Substitutions in a minibinder against a Streptomyces TetR/AcrR family protein

The target is a TetR/AcrR family transcriptional regulator C-terminal domain-containing protein from an unclassified Streptomyces.

Target sequence: MSSNAGRAGFPPAFAARGLGRSPGSRREAGQGPVPADWREALEHAARRLRAVYSRHPWVAQAMASFTRPIVSANVMRYTEWVLRALGDTGLTPYQMIHTHLVRFAYVQGVAMAAELETQAQQDTGMSDEEWMARNEPQFDVITATGNYPLLNTLFTQAPFDLDLETLFEFGLARTLDGFAMMIAETSA

Starting binder: MKIIITLKDFDLSEENIKELNKLVRKFAKRNKGVTEDQIKGLVRYLLYVYFDEESDEDEVKVTIEE

The two are predicted to dock like this:
Amino acid sequence: MSSNAGRAGFPPAFAARGLGRSPGSRREAGQGPVPADWREALEHAARRLRAVYSRHPWVAQAMASFTRPIVSANVMRYTEWVLRALGDTGLTPYQMIHTHLVRFAYVQGVAMAAELETQAQQDTGMSDEEWMARNEPQFDVITATGNYPLLNTLFTQAPFDLDLETLFEFGLARTLDGFAMMIAETSA
Amino acid sequence: MKIIITLKDFDLSEENIKELNKLVRKFAKRNKGVTEDQIKGLVRYLLYVYFDEESDEDEVKVTIEE
Repeated sequence: MSSNAGRAGFPPAFAARGLGRSPGSRREAGQGPVPADWREALEHAARRLRAVYSRHPWVAQAMASFTRPIVSANVMRYTEWVLRALGDTGLTPYQMIHTHLVRFAYVQGVAMAAELETQAQQDTGMSDEEWMARNEPQFDVITATGNYPLLNTLFTQAPFDLDLETLFEFGLARTLDGFAMMIAETSA
Repeated sequence: MKIIITLKDFDLSEENIKELNKLVRKFAKRNKGVTEDQIKGLVRYLLYVYFDEESDEDEVKVTIEE
């Protein structure tokens, strides 16, 4: 599969058809300049994606159905922006693109879990808390066997609750820590 | 099916508008039965992630005509 990244610049801007912007109206572009710190840049990009997915959960599912590269100047521009954020890390382009793809995949996966929870609440009329309470007797039967001591510890502490925001931040931090270790190894 | 996308306060090039329409059409074909709200979210995603344009809810309007 080939990329057009090495062939052409981006086209010049044209006025939007069908809608006029008032001449004095300005809005700051979403991505802006590439932050000097690679971790800050990747965190920013991940949180931007999550913000859109939080407001439009179906989009995560729609975007997950594309396993083939999209040939588009703007998609290439976005990818190039991410790679430039990693430009001073000492990573190879191969490492840079995988770093980008892993981060993207992580955000996508959490967003799809959120979409599935939204669907489950619609289908059952139940929150995840109500579902857990309703199934507590089944969990109790299993934990009483003694075969799952770590799970039992989880169930007997404070209420066991999966908060997708906490999960997102936990996994993002762990993912970026892994990239930081790879970058430090390259510096050695 | 006809998808009408109305953008308020954007200064997109003709080429970017054509690209946006192409992407929306491609995704709509893959996802039979899409709603106006789903396409609105898709447009806002494409603008934000790929076209570097942040939007508010009222700046993107989608109408689907059969």

All structures and binding effects here are model predictions, not experimental findings.

The first round makes Val49Ile + Tyr50Phe + Asp56Glu in the binder. On its second helix, Val49 rests against target Leu49 and Tyr78, and Tyr50 against target Met63, Asn74, Val75 and Tyr78; Asp56, in a loop, has no lasting partner. Against the starting design, the variant roughly ties on predicted affinity and is set aside. Ile49 reaches target Arg48 and Val52 but loses a backbone hydrogen bond to Gln31, while Phe50 leaves target Met63, so gains and losses may cancel.

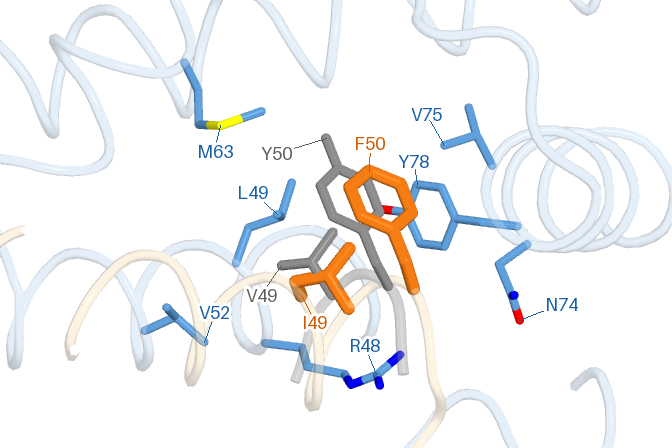
Val49Ile and Tyr50Phe near target Leu49, Met63 and Tyr78, with old side chains gray, new ones orange and target residues blue. Here and below, any dashes link polar atoms that lie close in one sampled model; the text follows the consensus of the predictions, so the two can differ.

Next comes Phe10Ile + Leu12Phe + Tyr45His. The two loop residues have no steady contacts, whereas Tyr45, on the second helix, lies among target Leu49, Val52, Tyr53, Val59 and Met63. It would seem that these substitutions leave predicted affinity lower. The variant cannot be placed reliably on the target. A smaller, more polar ring may suit this hydrophobic patch poorly, though the loop changes could contribute.

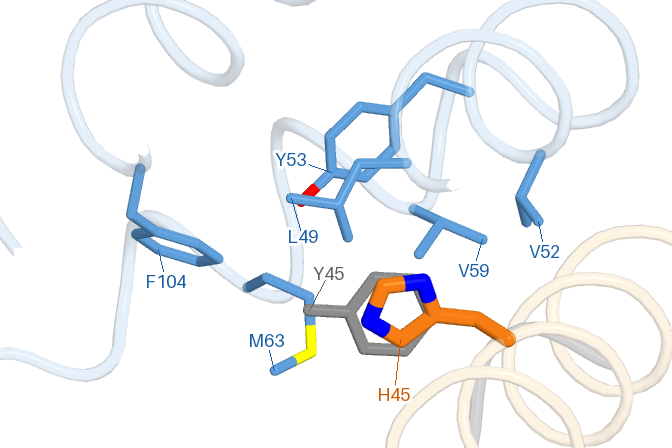
Tyr45His, laid onto the earlier pose, near target Leu49, Val52, Tyr53, Val59 and Met63.

The third round tries Glu19Asp + Ile39Val + Ser55Thr. Only Glu19, on the first helix, engages the target, hydrogen bonding to Ser72, Asn74 and the Ala73 backbone. Predicted affinity following these substitutions turns out far higher, and the variant becomes the running best. Asp19 keeps the bonds to target Ser72 and Asn74, while binder Lys22 now bonds to the target Val71 backbone and binder Leu23 meets target Ser72 and Val75. The shorter acid may let the helix settle closer, although this round does not separate the three changes.

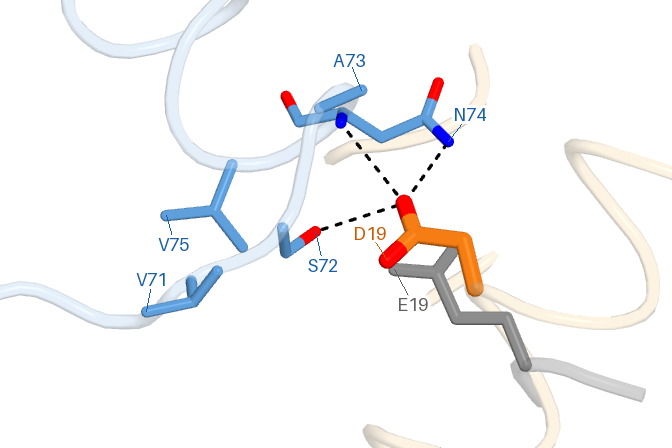
Glu19Asp beside the target stretch from Val71 to Val75.

In Leu7Lys + Phe10Val + Leu42Met, the strand residue Leu7 starts without a partner, Phe10 lies against target Arg21, and Leu42, on the second helix, grazes target Trp58, Val59 and Met63. Against the running best, the variant loses heavily on predicted affinity. Met42 sits more fully against target Trp58 and Met63, but Val10 makes no contact and binder Tyr48 loses a hydrogen bond to target Arg48. Those losses may outweigh the added packing.

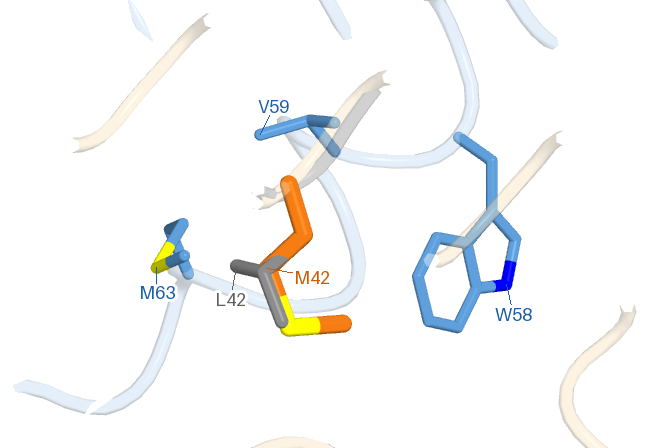
Leu42Met near target Trp58, Val59 and Met63, with the old binder laid onto the new pose.

Lys8Tyr + Phe10Tyr + Tyr50Gln changes an unengaged strand residue, the ring on target Arg21, and the ring on target Asn74, Val75 and Tyr78. It would seem that the combination leaves predicted affinity far lower. No dependable binding arrangement emerges. Glutamine is plausibly too polar and flexible to replace the ring at binder position 50, but it is not tested alone.

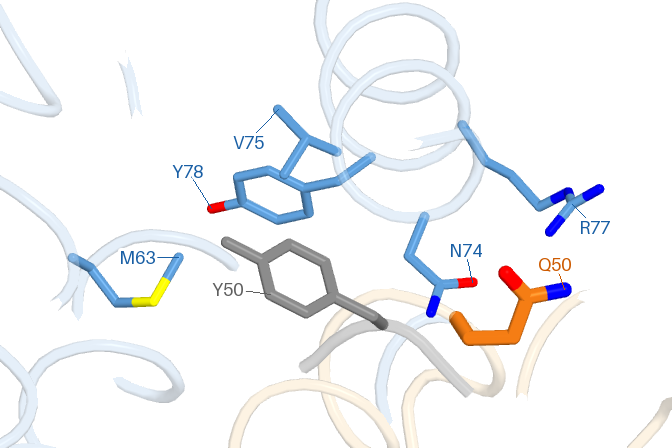
Tyr50Gln near target Met63, Asn74, Val75 and Tyr78.

The sixth round is Asp9Glu + Leu42Ile + Glu54Tyr. Asp9 brushes target Arg21, Leu42 lightly meets target Trp58, Val59 and Met63, and Glu54 is free in a loop. Computed affinity following these substitutions turns out lower. Yet Ile42 packs more fully against the same residues, and Tyr54 reaches target Arg27, Arg48 and Val52. A few contacts disappear elsewhere, but the contacts do not readily explain the decline.

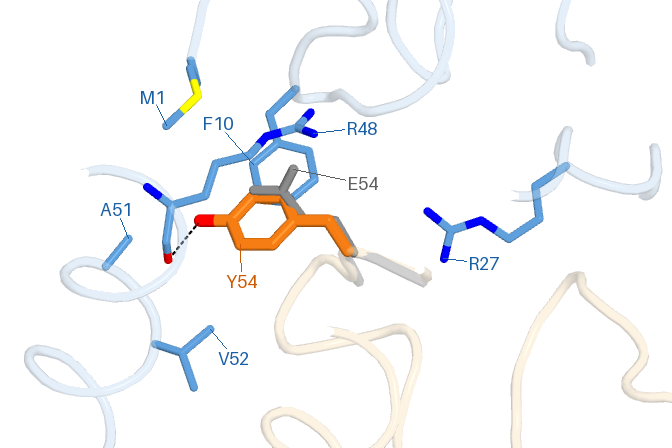
Glu54Tyr near target Arg27, Arg48 and Val52, with the old binder laid onto the new pose.

Tyr50Phe + Asp56Glu now returns without the change at position 49. Tyr50 lies on target Asn74, Val75 and Tyr78, and Asp56 remains unengaged. Against the running best, the variant wins on predicted affinity and takes its place. Phe50 adds target Met63, and in the shifted pose binder Arg30 and Asn31 hydrogen bond to target Ser65 and Gln61. Since Glu56 has no steady partner, removing a hydroxyl from a largely nonpolar site is the likelier cause. The earlier tie could reflect either Val49Ile or the different background.

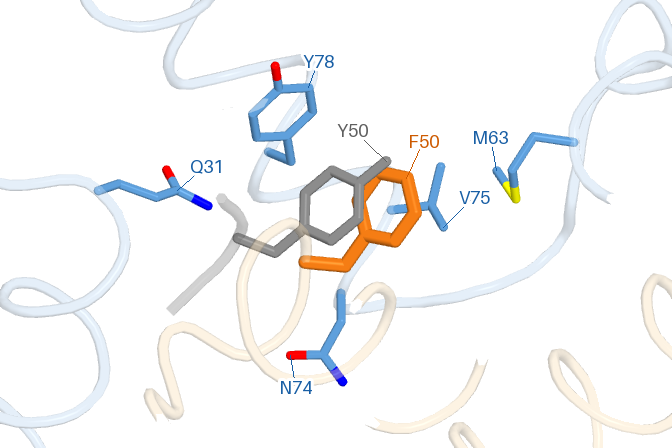
Tyr50Phe among target Gln31, Met63, Asn74, Val75 and Tyr78.

Round eight makes Leu20Phe + Lys22Thr + Asp52Glu. On the first helix, Leu20 is unengaged and Lys22 bonds to the target Val71 backbone. Asp52, just past the second helix, touches target Gly30 and Gln31 and forms a salt bridge with Arg77. It would seem that the three leave modelled affinity much lower. Phe20 finds target Phe14, but Thr22 loses its bond, and Glu52 merely rests against target Arg48. Keeping the charge at position 52 does not keep the salt bridge, and either polar loss could matter.

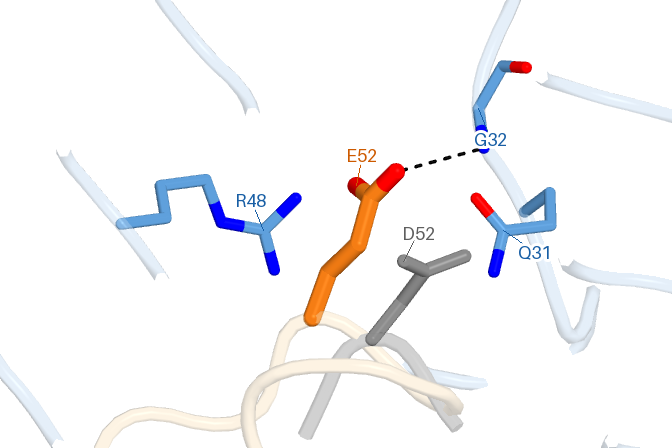
Asp52Glu near target Gln31, Gly32 and Arg48, with the old binder laid onto the new pose.

Phe27Lys alters a single residue on the first helix, which packs against target Met63 and Ile70. Predicted affinity following the substitution turns out far lower. The model finds no convincing placement for this binder, probably because a charged, flexible chain cannot replace a ring between two hydrophobic side chains.

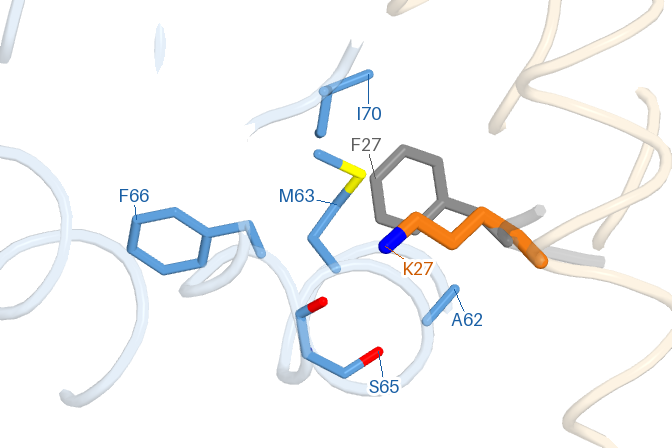
Phe27Lys, laid onto the earlier pose, near target Met63, Phe66 and Ile70.

Asp19Glu restores the original residue where the aspartate bonds to target Ser72 and Asn74. Against the running best, the variant loses by a wide margin on predicted affinity. Glu19 still bonds to target Ser72 but no longer to Asn74, and binder Leu23, Lys26 and Arg30 all lose contacts. One extra methylene apparently displaces the helix, which supports Glu19Asp as the main source of the third round's gain.

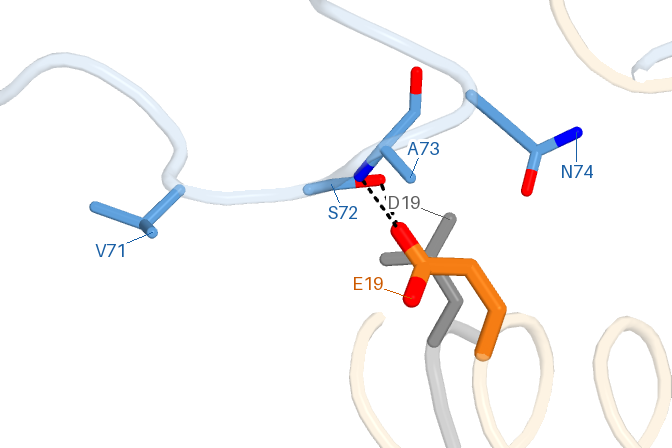
Asp19Glu beside target Val71, Ser72, Ala73 and Asn74.

Asp9Glu + Asp52Phe pairs a currently unengaged loop residue with the aspartate that contacts target Gly30, Gln31 and Arg77. It would seem that the pair leaves predicted affinity far lower. Glu9 stays free, while Phe52 moves onto target Tyr78 and Trp81. That aromatic packing appears not to repay the lost salt bridge and hydrogen bond.

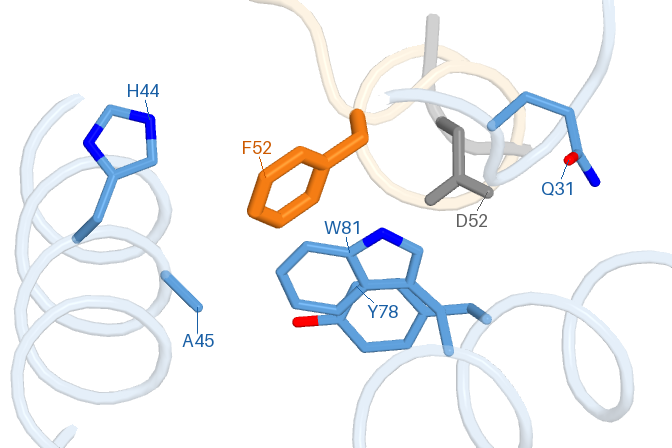
Asp52Phe near target Gln31, Tyr78 and Trp81, with the old binder laid onto the new pose.

Asp52Gly removes the same side chain, with no accompanying change. Computed affinity following the substitution turns out far lower. Gly52 only skims target Gly30, and binder Arg30, Asn31 and Tyr48 lose hydrogen bonds. With glutamate and phenylalanine also appearing in weaker predicted binders, the site seems to need both the charge and the short reach of aspartate.

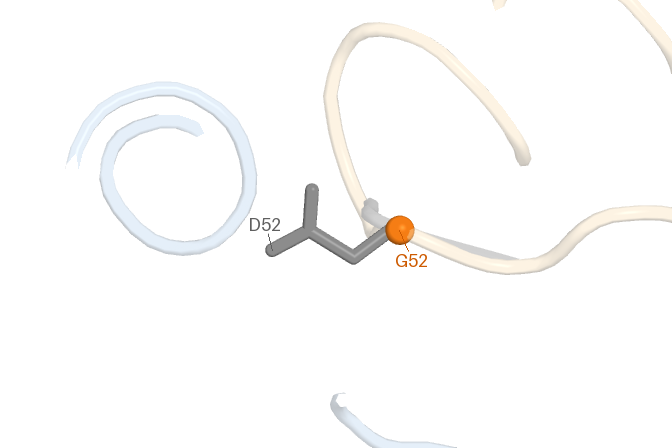
Asp52Gly, with the old binder laid onto the new pose and no target residue near enough to draw.

Glu53Ile replaces the next loop residue, which forms a salt bridge with target Arg26. Against the running best, the variant wins on predicted affinity and is carried forward. Ile53 and binder Phe10 both lie against target Arg27, and binder Asp11 forms backbone hydrogen bonds with target Ser25 and Arg27. The target loop apparently gains more from this new seating than it had from the salt bridge.

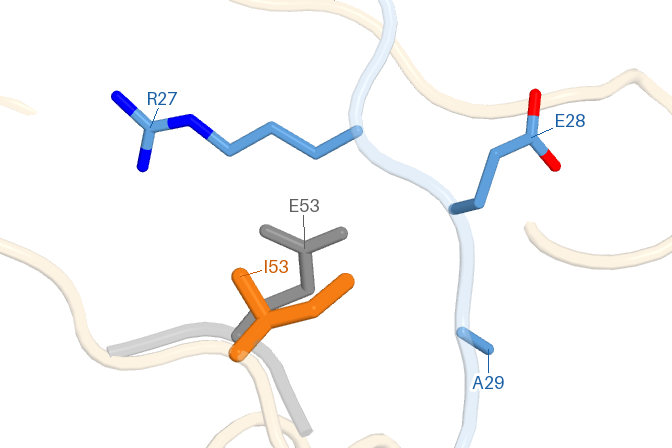
Glu53Ile near target Arg27, Glu28 and Ala29, with the old binder laid onto the new pose.

In Phe10Leu + Asn21Met + Tyr45Lys, Phe10 starts on target Arg27, and Asn21, on the first helix, bonds to the target Ala16 backbone. Tyr45 fills its hydrophobic patch and hydrogen bonds to target Tyr53. It would seem that these changes leave predicted affinity much lower. The binder's position becomes uncertain. A charge in that patch is a likely culprit, consistent with the histidine result, but both variants also alter Phe10.

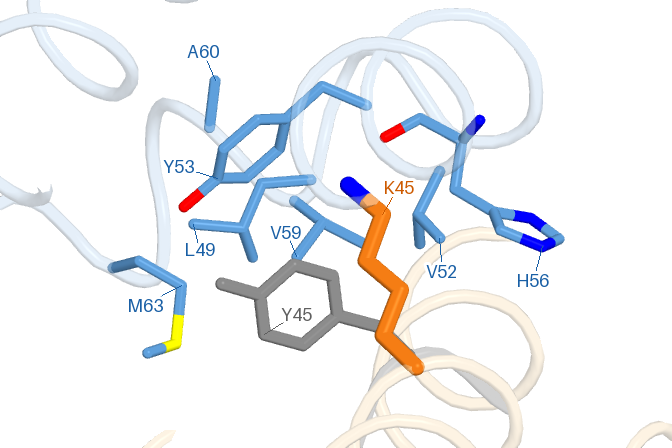
Tyr45Lys, laid onto the earlier pose, near target Leu49, Val52, Tyr53, Val59 and Met63.

Glu59Asp shortens a loop residue that forms a salt bridge with target Arg27. Predicted affinity following the substitution turns out lower. Asp59 has no partner, and binder Phe10 and Asp11 also lose their hold on the target loop. The longer acid seems necessary to reach the arginine and keep it in place.

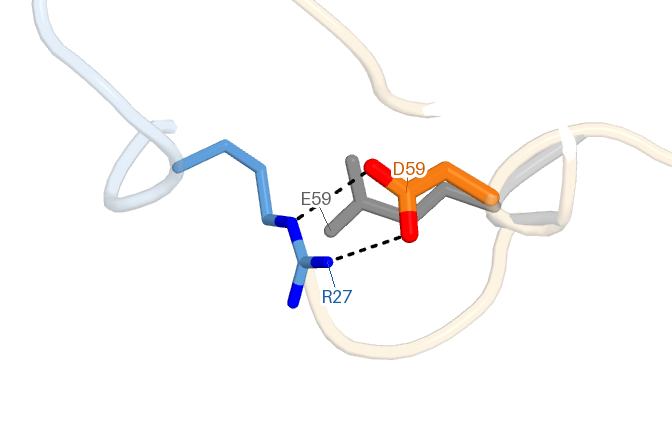
Glu59Asp and target Arg27, with the old binder laid onto the new pose.

The best design overall carries Glu19Asp + Ile39Val + Tyr50Phe + Glu53Ile + Ser55Thr + Asp56Glu. It is predicted to bind far better than the start, and its interface is modelled with confidence.

Final binder: MKIIITLKDFDLSEENIKDLNKLVRKFAKRNKGVTEDQVKGLVRYLLYVFFDIETEEDEVKVTIEE

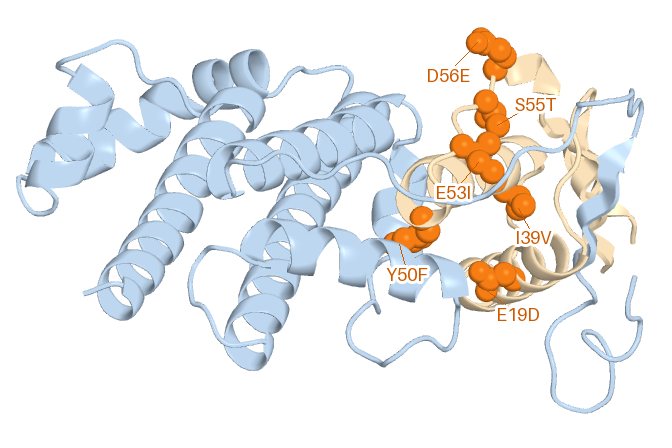
The final complex, with the target pale blue, the binder pale orange and the changed side chains as orange spheres.

For this target, the predictions favor aromatic binder residues on the hydrophobic helical surface: Phe27 against target Met63 and Ile70, Tyr45 against target Leu49, Val52, Tyr53 and Val59, and Phe50 against target Met63, Val75 and Tyr78. The evidence is firmest for Phe27, the only one changed alone. They also favor acids of particular lengths: Asp19 for target Ser72 and Asn74, Asp52 for target Gln31 and a nearby arginine (Arg48 in the final model), and Glu59 for target Arg27. Nonpolar Ile53, and probably Phe10, suit that same Arg27. The final model also pairs the binder's first strand with target Ala15 to Leu19, though no round isolates its contribution. The predictions argue against polar or charged replacements for the rings, against treating aspartate and glutamate as interchangeable, and against trading the polar contacts of Asp52 for extra packing.